# A nanobody against a clostridial PRC-barrel protein

A lone histidine sits on a strand of this site, among arginines, acidic side chains and prolines. The target is a PRC-barrel domain-containing protein from Clostridia, possibly just one domain of it, and the binder is a nanobody.

Target sequence: MPKGRELVGLPVVCLDAGEELGRVHDLVWDVATYGLSGVVLAPGGLWKGPRFLEAQKIKNSGPHALTVENSACLEDRVPEESLRWREFKGRRVLDSGGRELGLLEDVEVEWPSGRIVALELSQGLVNDLLEGRRTIEAAPCSITWGPDVVILNAGGGG

Starting nanobody: QVQLVESGGGLVQAGGSLTLSCVASGRTFSRLSFGWFRQAPGKEREFVAAINRSGSTTNYADSVKGRFTISRDDAKNTVYLQMNSLKPEETAVYYCAADEGQEAAISESEYLYWGQGTQVTVSS

Predicted complex (target, then binder):
Amino acid sequence: MPKGRELVGLPVVCLDAGEELGRVHDLVWDVATYGLSGVVLAPGGLWKGPRFLEAQKIKNSGPHALTVENSACLEDRVPEESLRWREFKGRRVLDSGGRELGLLEDVEVEWPSGRIVALELSQGLVNDLLEGRRTIEAAPCSITWGPDVVILNAGGGG
Amino acid sequence: QVQLVESGGGLVQAGGSLTLSCVASGRTFSRLSFGWFRQAPGKEREFVAAINRSGSTTNYADSVKGRFTISRDDAKNTVYLQMNSLKPEETAVYYCAADEGQEAAISESEYLYWGQGTQVTVSS
């Protein structure tokens, strides 16, 4: 299961020409379904702005590249009200009782669905060195992806 | 889409001061972190200064520390670069950059959005 950091930085290559179209800058997803809506590519070369690749246009996801059929799969406009991974990274994660569980460091993604299956949490540099980062499975939780905090409600699982 | 428009560039004598502005639109300003970069003729673009989303953390290139100050005014959707004691070698096109990331990042690869730049010329 790739982590978000393993998807960010991957080249996007078109199969029709064998050309690198750009590299993944950010992930965009739907918090209701935990699915990847698409990826944002950084501007480069003669392109002036960011480009968007819808998840369903991704032909294959390998460890070294995402592949698409051709360059027409890229859109010039990134959805304005999209949820971005770079906004959520570092956000406080609380349980339903208001207890802080840590800071959101990464997510684990099930491919090809794009579904978020786990959250990786940091509890500070010293704690992370002593105990490692904490991983919480998403499936037994009800998750609220709030503008200020992320809430994990593990009531269903325990 | 985020749009960034730099202004305030121009001709200034060595030892002088100049304030650059970057107005951001198209996304809530408080969701963005910002950086300033510059590119002199024939050289690669280089980092100058950065400020995180809250304004609590700034980073500066070693060559400008103590002379340049980055700041943000969320009420005006504007990021500033105050440049003091300017040197002729600081002649360049200065670029504003922005991203949804949390940090005052120093690498240009961390920034998704870029302005078109404003020319600063420092005469001796």

All structures and changes in binding here come from computation, not measurement. Residues are numbered sequentially along each chain, without an antibody scheme. Each mutant carries one replacement in the binder and is compared with the template, the best design so far.

## CDR3 and the charged face

Q: How does D99W alter the way the binder is predicted to recognise the target?

A: Predicted recognition worsens. In CDR3, D99 hydrogen-bonds to target H25 and lies against target R86, forming a salt bridge. Tryptophan is bulky and cannot pair with that positive charge, which may be the cost, although the mutant's placement is too uncertain to show new contacts.

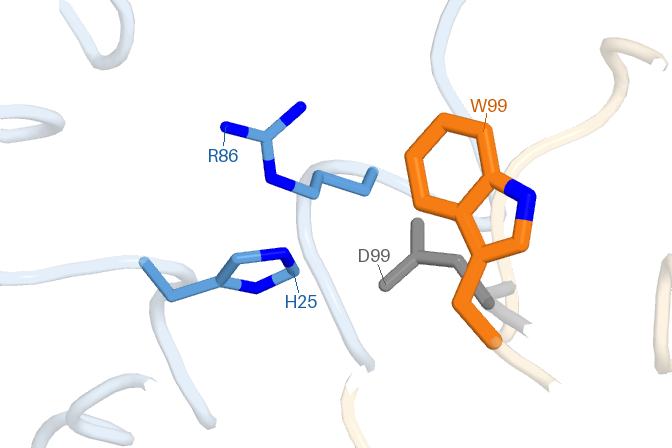
D99W beside target H25 and R86, with the old side chain gray, the new one orange and target residues blue. The close-ups each come from a single predicted structure, whose polar contacts are dashed; only those that persist from model to model count as bonds in the text.

Q: True or false: compared with the template, Y111K changes predicted binding very little.

A: False; predicted binding deteriorates sharply. This CDR3 tyrosine only grazes target H25, and the lysine mutant cannot be placed reliably. So faint a contact does not explain so large a loss.

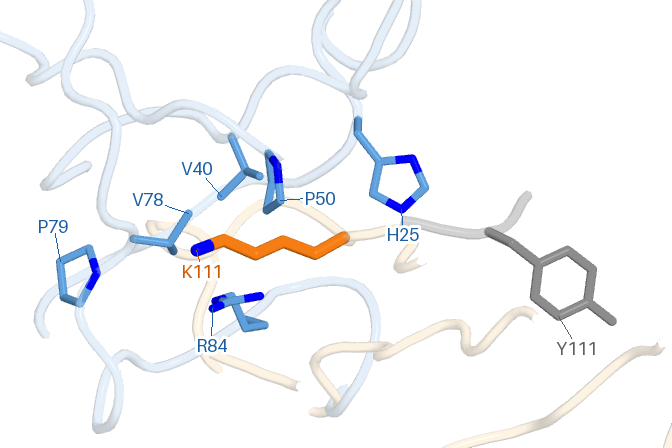
Y111K laid onto the template's pose, near target H25, V40, P50 and R84.

Q: If I introduce E100Y, does predicted binding go down?

A: No, it goes up greatly, and this mutant becomes the template. E100 in CDR3 forms a salt bridge with target R84 but also sits near the like charge of target D26. Tyrosine still rests against target R84 and E87, and probably helps by offering a broad ring without that repulsion.

Elsewhere, binder R27 gains a backbone hydrogen bond to target E80 and a salt bridge to E81, and binder R53 bonds to the backbone of target P147. Binder E110 loses its backbone bond to target R86.

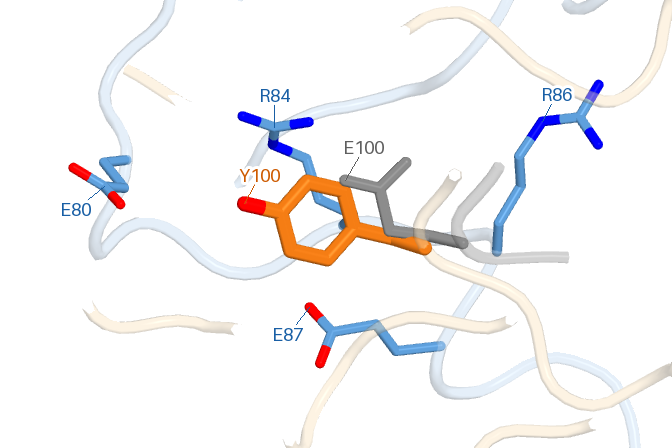
E100Y with target E80, R84, R86 and E87.

## The CDR loops around the target's helix and loops

Q: Say we engineer R53S into the binder. Predicted gain, loss, or no real change?

A: No real change, so the template stays. R53 in CDR2 bonds to the backbone of target P147 and pairs with D148, but also approaches the positive R91. Serine makes no lasting contact, so attraction and repulsion may have roughly cancelled.

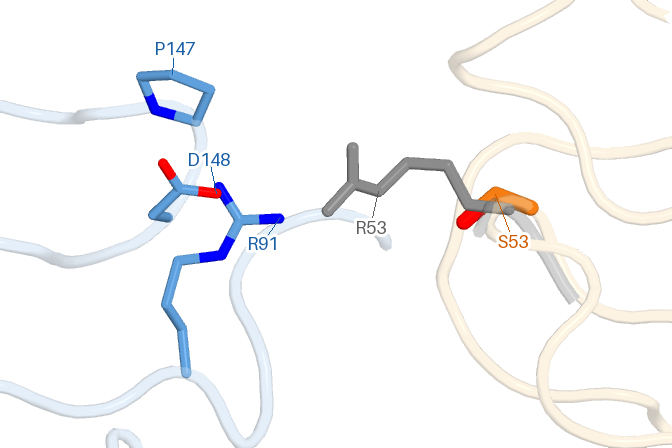
R53S with target R91, P147 and D148.

Q: What effect does Y100N have on predicted affinity?

A: Predicted affinity decreases. Asparagine keeps contact with target R84 and E87 and even hydrogen-bonds to both. Binder Q102, E110 and L112 add contacts, but the bonds that R27 and R53 gained with Y100 disappear. Since tyrosine beats both glutamate and asparagine, its ring seems to matter beyond the removal of a charge.

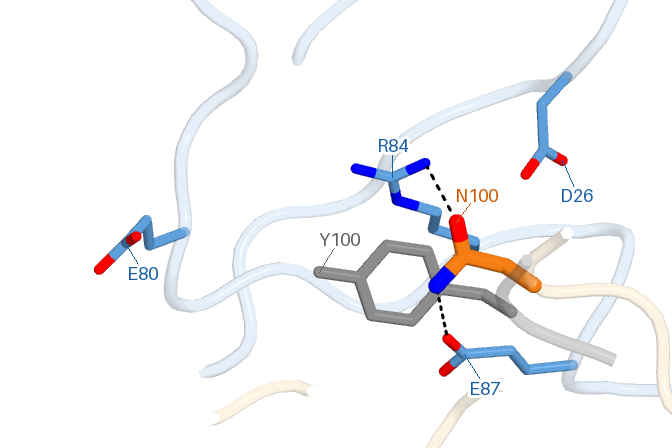
Y100N with target D26, E80, R84 and E87.

Q: How does Y111E alter predicted recognition of the target?

A: Predicted recognition worsens greatly. Y111 has no persistent target contact in this template, yet the glutamate mutant has no dependable placement. With both charges faring badly, the tyrosine may support the shape of CDR3, though the contacts cannot confirm this.

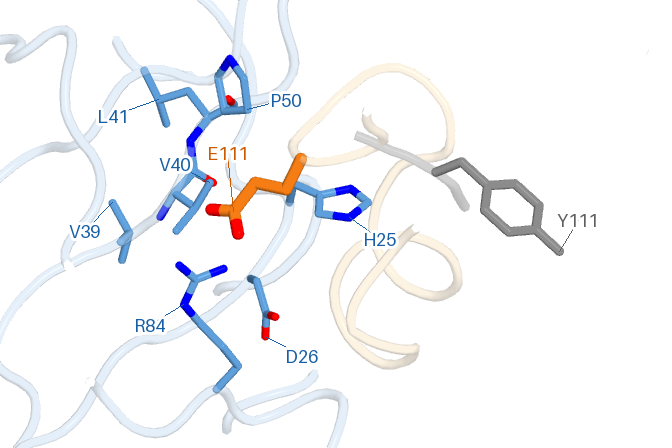
Y111E laid onto the template's pose, near target H25, D26, V40 and R84.

Q: True or false: R31K changes predicted binding very little.

A: False; predicted binding deteriorates. R31 in CDR1 leans on target E87, forms a salt bridge with it and bonds to the backbone of target S82. Lysine keeps the E87 contacts but misses the backbone, and binder R27 and R53 lose bonds too. Arginine's forked tip apparently supplies something that charge alone does not.

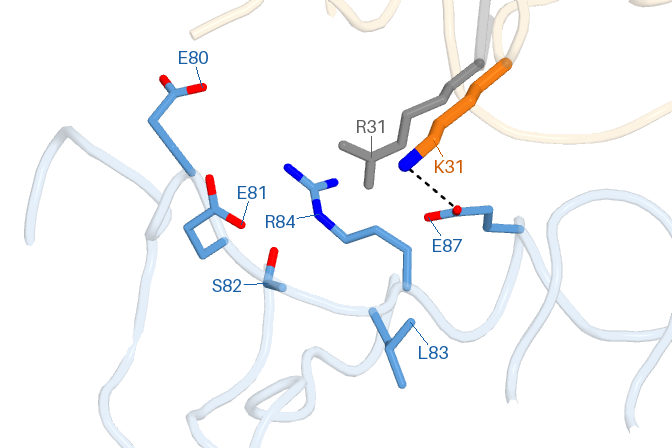
R31K with target E80, S82 and E87.

Q: If I introduce Q102R, does predicted binding go down?

A: No, it holds about steady, and Q102 stays. This CDR3 glutamine hydrogen-bonds to the backbone of target E87. Arginine lies against E87 instead and brings its charge near target R91, an exchange that seems to offer no net benefit.

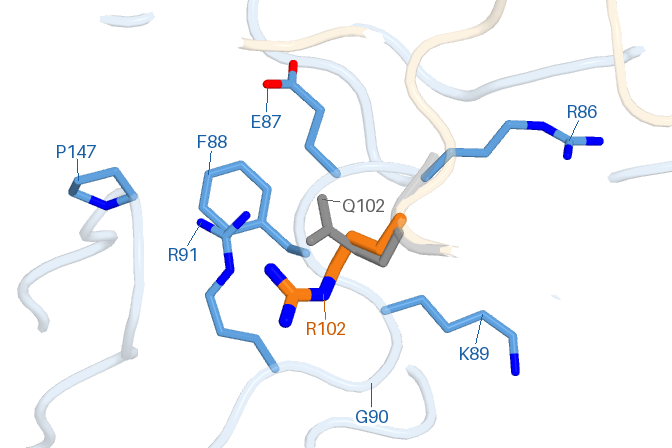
Q102R with target E87, K89 and R91.

## CDR3 beside H25 and P50

Q: Say we engineer D99F into the binder. Predicted gain, loss, or no real change?

A: A large loss. The aspartate's hydrogen bond to target H25 goes, and phenylalanine finds no lasting partner. Binder R27 and R53 each lose a bond, while binder R31 comes near the like charge of target R84. A nonpolar ring appears ill suited to this polar spot.

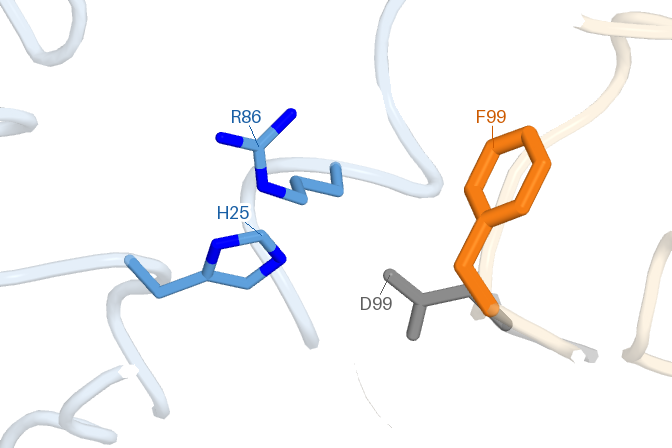
D99F with target H25 and R86.

Q: What effect does Y113F have on predicted affinity?

A: There is no discernible predicted effect, so Y113 stays. Its ring rests on target P50, which phenylalanine only brushes, and neighbouring binder L112 shifts from target A42 to V40. The hydroxyl seems to add little.

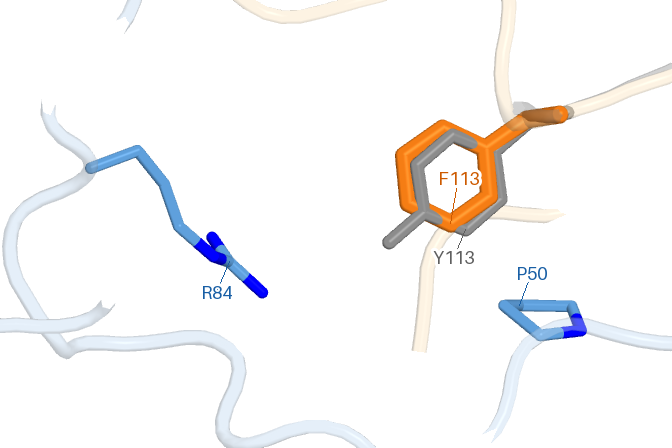
Y113F with target P50 and R84.

Q: How does L112S alter predicted recognition of the target?

A: Predicted recognition is essentially unchanged, and the template stays. Leucine covers target H25, A42 and P50, whereas serine reaches only P50. Binder E110 regains its backbone bond to target R86 as binder R27 loses its own to target E80. The contacts do not clearly explain why the smaller footprint costs so little.

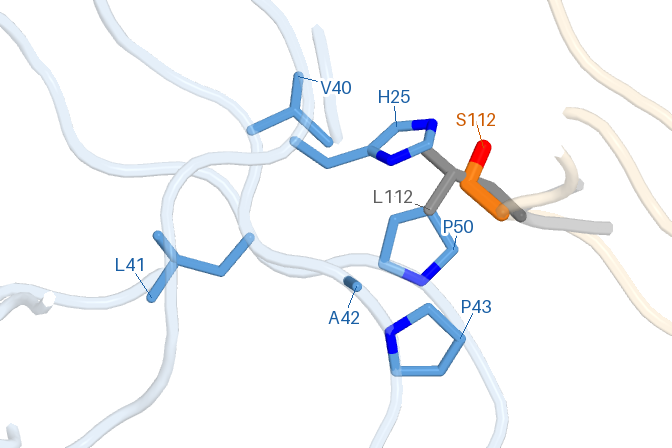
L112S with target H25, A42 and P50.

Q: True or false: D99H changes predicted binding very little.

A: False; predicted binding deteriorates. Histidine can form hydrogen bonds, but here it loses the one to target H25 and settles on no other partner. Binder Q102 gains a bond to the backbone of target K89, and binder L112 trades target A42 for V40. All three rings tried at 99 do worse, suggesting a need for a small, acidic side chain.

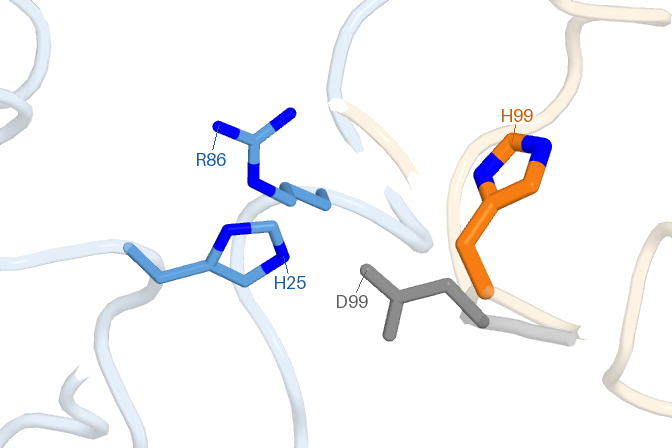
D99H with target H25 and R86.

## The flanks of the site and the helix between them

Q: If I introduce R53Y, does predicted binding go down?

A: No, it holds about steady, and R53 stays. Tyrosine gives up the bonds to target P147 and D148 along with the repulsion from R91, while binder Q102 reaches the backbone of target K89. As with serine, this CDR2 position appears to contribute little overall.

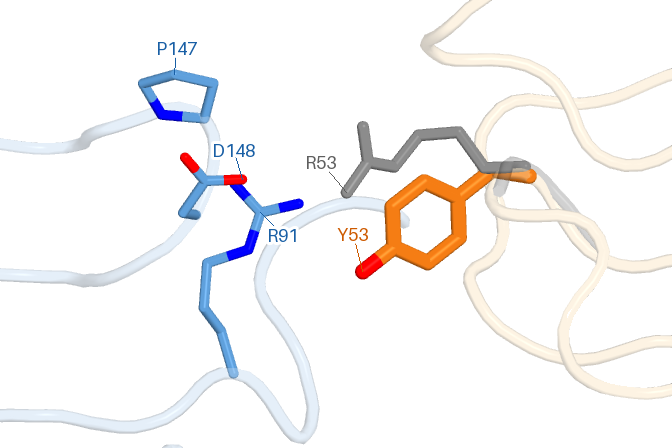
R53Y with target R91, P147 and D148.

Q: Say we engineer L112I into the binder. Predicted gain, loss, or no real change?

A: A gain, and this mutant becomes the template. Isoleucine keeps leucine's contacts with target H25 and P50 but meets P43 in place of A42. Its earlier branch may fit the prolines better. Since serine roughly matches leucine, shape probably matters more here than greasiness alone.

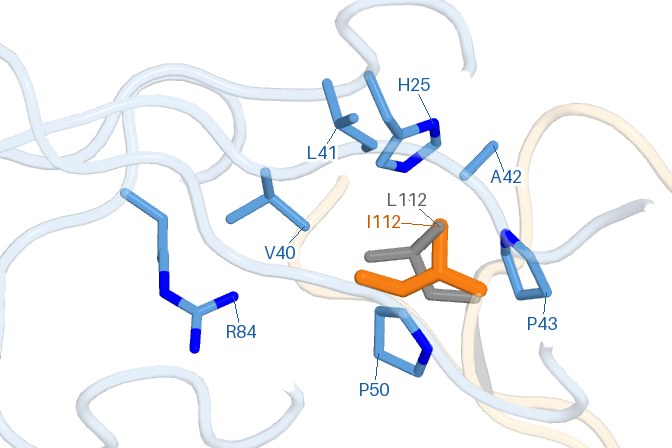
L112I with target H25, A42, P43 and P50.

Q: What effect does G101F have on predicted affinity?

A: Predicted affinity decreases. G101 in CDR3 only skims target R86, and phenylalanine does no more. Binder Q1 gains a backbone bond to target E80, but binder Q102 stops resting against target E87. The added bulk may disturb the loop.

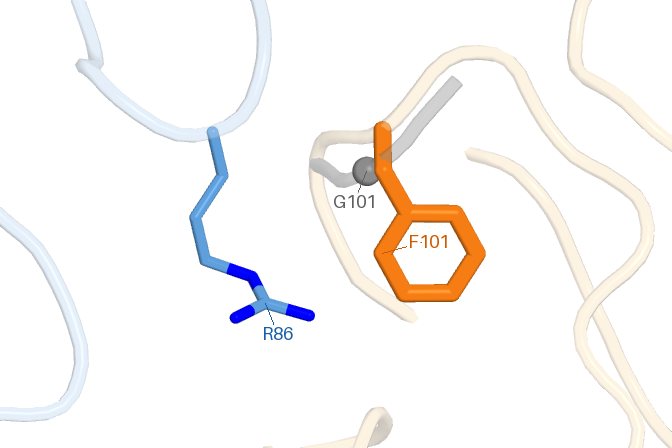
G101F beside target R86.

Q: How does R31G alter predicted recognition of the target?

A: Predicted recognition worsens greatly. In this template R31 bonds to the backbones of target E80 and S82 and pairs with E87, and glycine does none of this. Binder R27, T28 and Q102 also lose contacts, while framework R45 newly touches target L46. R31 appears to anchor CDR1, a job lysine does only in part.

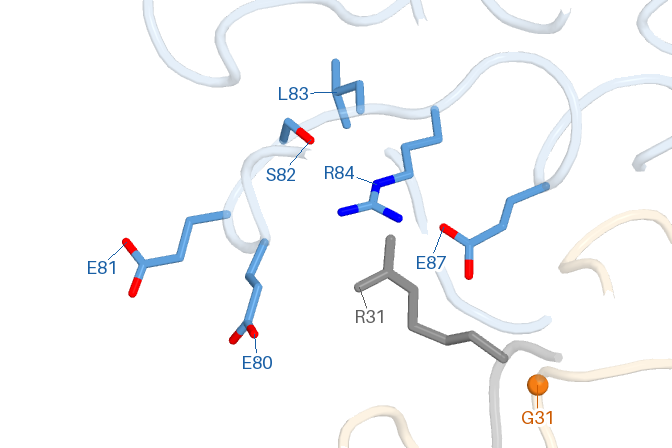
R31G with target E80, S82 and E87.

Q: True or false: G101L changes predicted binding very little.

A: False; predicted binding deteriorates. Leucine does press against target R86, which glycine hardly reaches. However, binder R27 loses its backbone bond to target E80, and binder D99 no longer nestles against target H25. With phenylalanine also worse, the loop may need glycine's small size or flexibility.

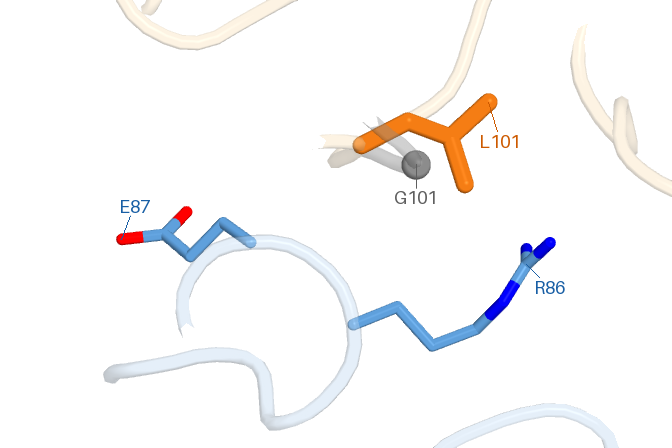
G101L with target R86 and E87.

## The whole interface

The best design carries E100Y+L112I. It is predicted to bind far better than the starting nanobody, and its modelled interface is confident.

Final sequence: QVQLVESGGGLVQAGGSLTLSCVASGRTFSRLSFGWFRQAPGKEREFVAAINRSGSTTNYADSVKGRFTISRDDAKNTVYLQMNSLKPEETAVYYCAADYGQEAAISESEYIYWGQGTQVTVSS

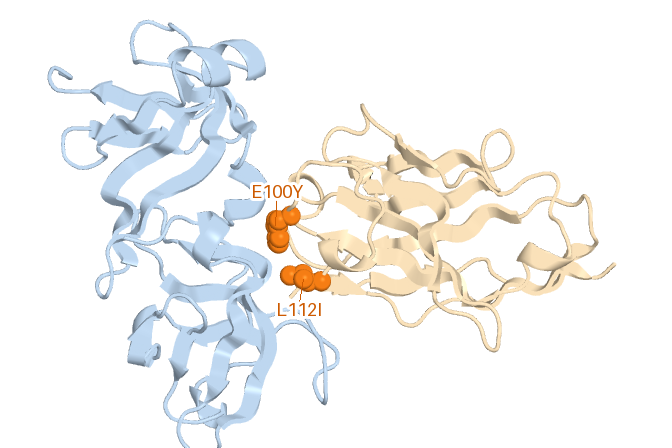
The final complex, with the target pale blue, the binder pale orange and the side chains changed by E100Y+L112I as orange spheres.

The predictions favor an interface carried by CDR3 and CDR1. Binder position 99 wants aspartate, serving target H25 and R86, and position 100 wants tyrosine across target R84 and E87. Position 31 wants arginine, which pairs with target E87 and reaches the backbone of the E80–S82 loop. At 112, isoleucine against target H25, P43 and P50 is the best side chain tried. Positions 53, 102 and 113 tolerate the replacements tested.

The predictions argue against rings at 99, glutamate or asparagine at 100, a shorter side chain at 31 and bulk at 101. They also disfavor either charge in place of Y111, even though that tyrosine scarcely meets the target.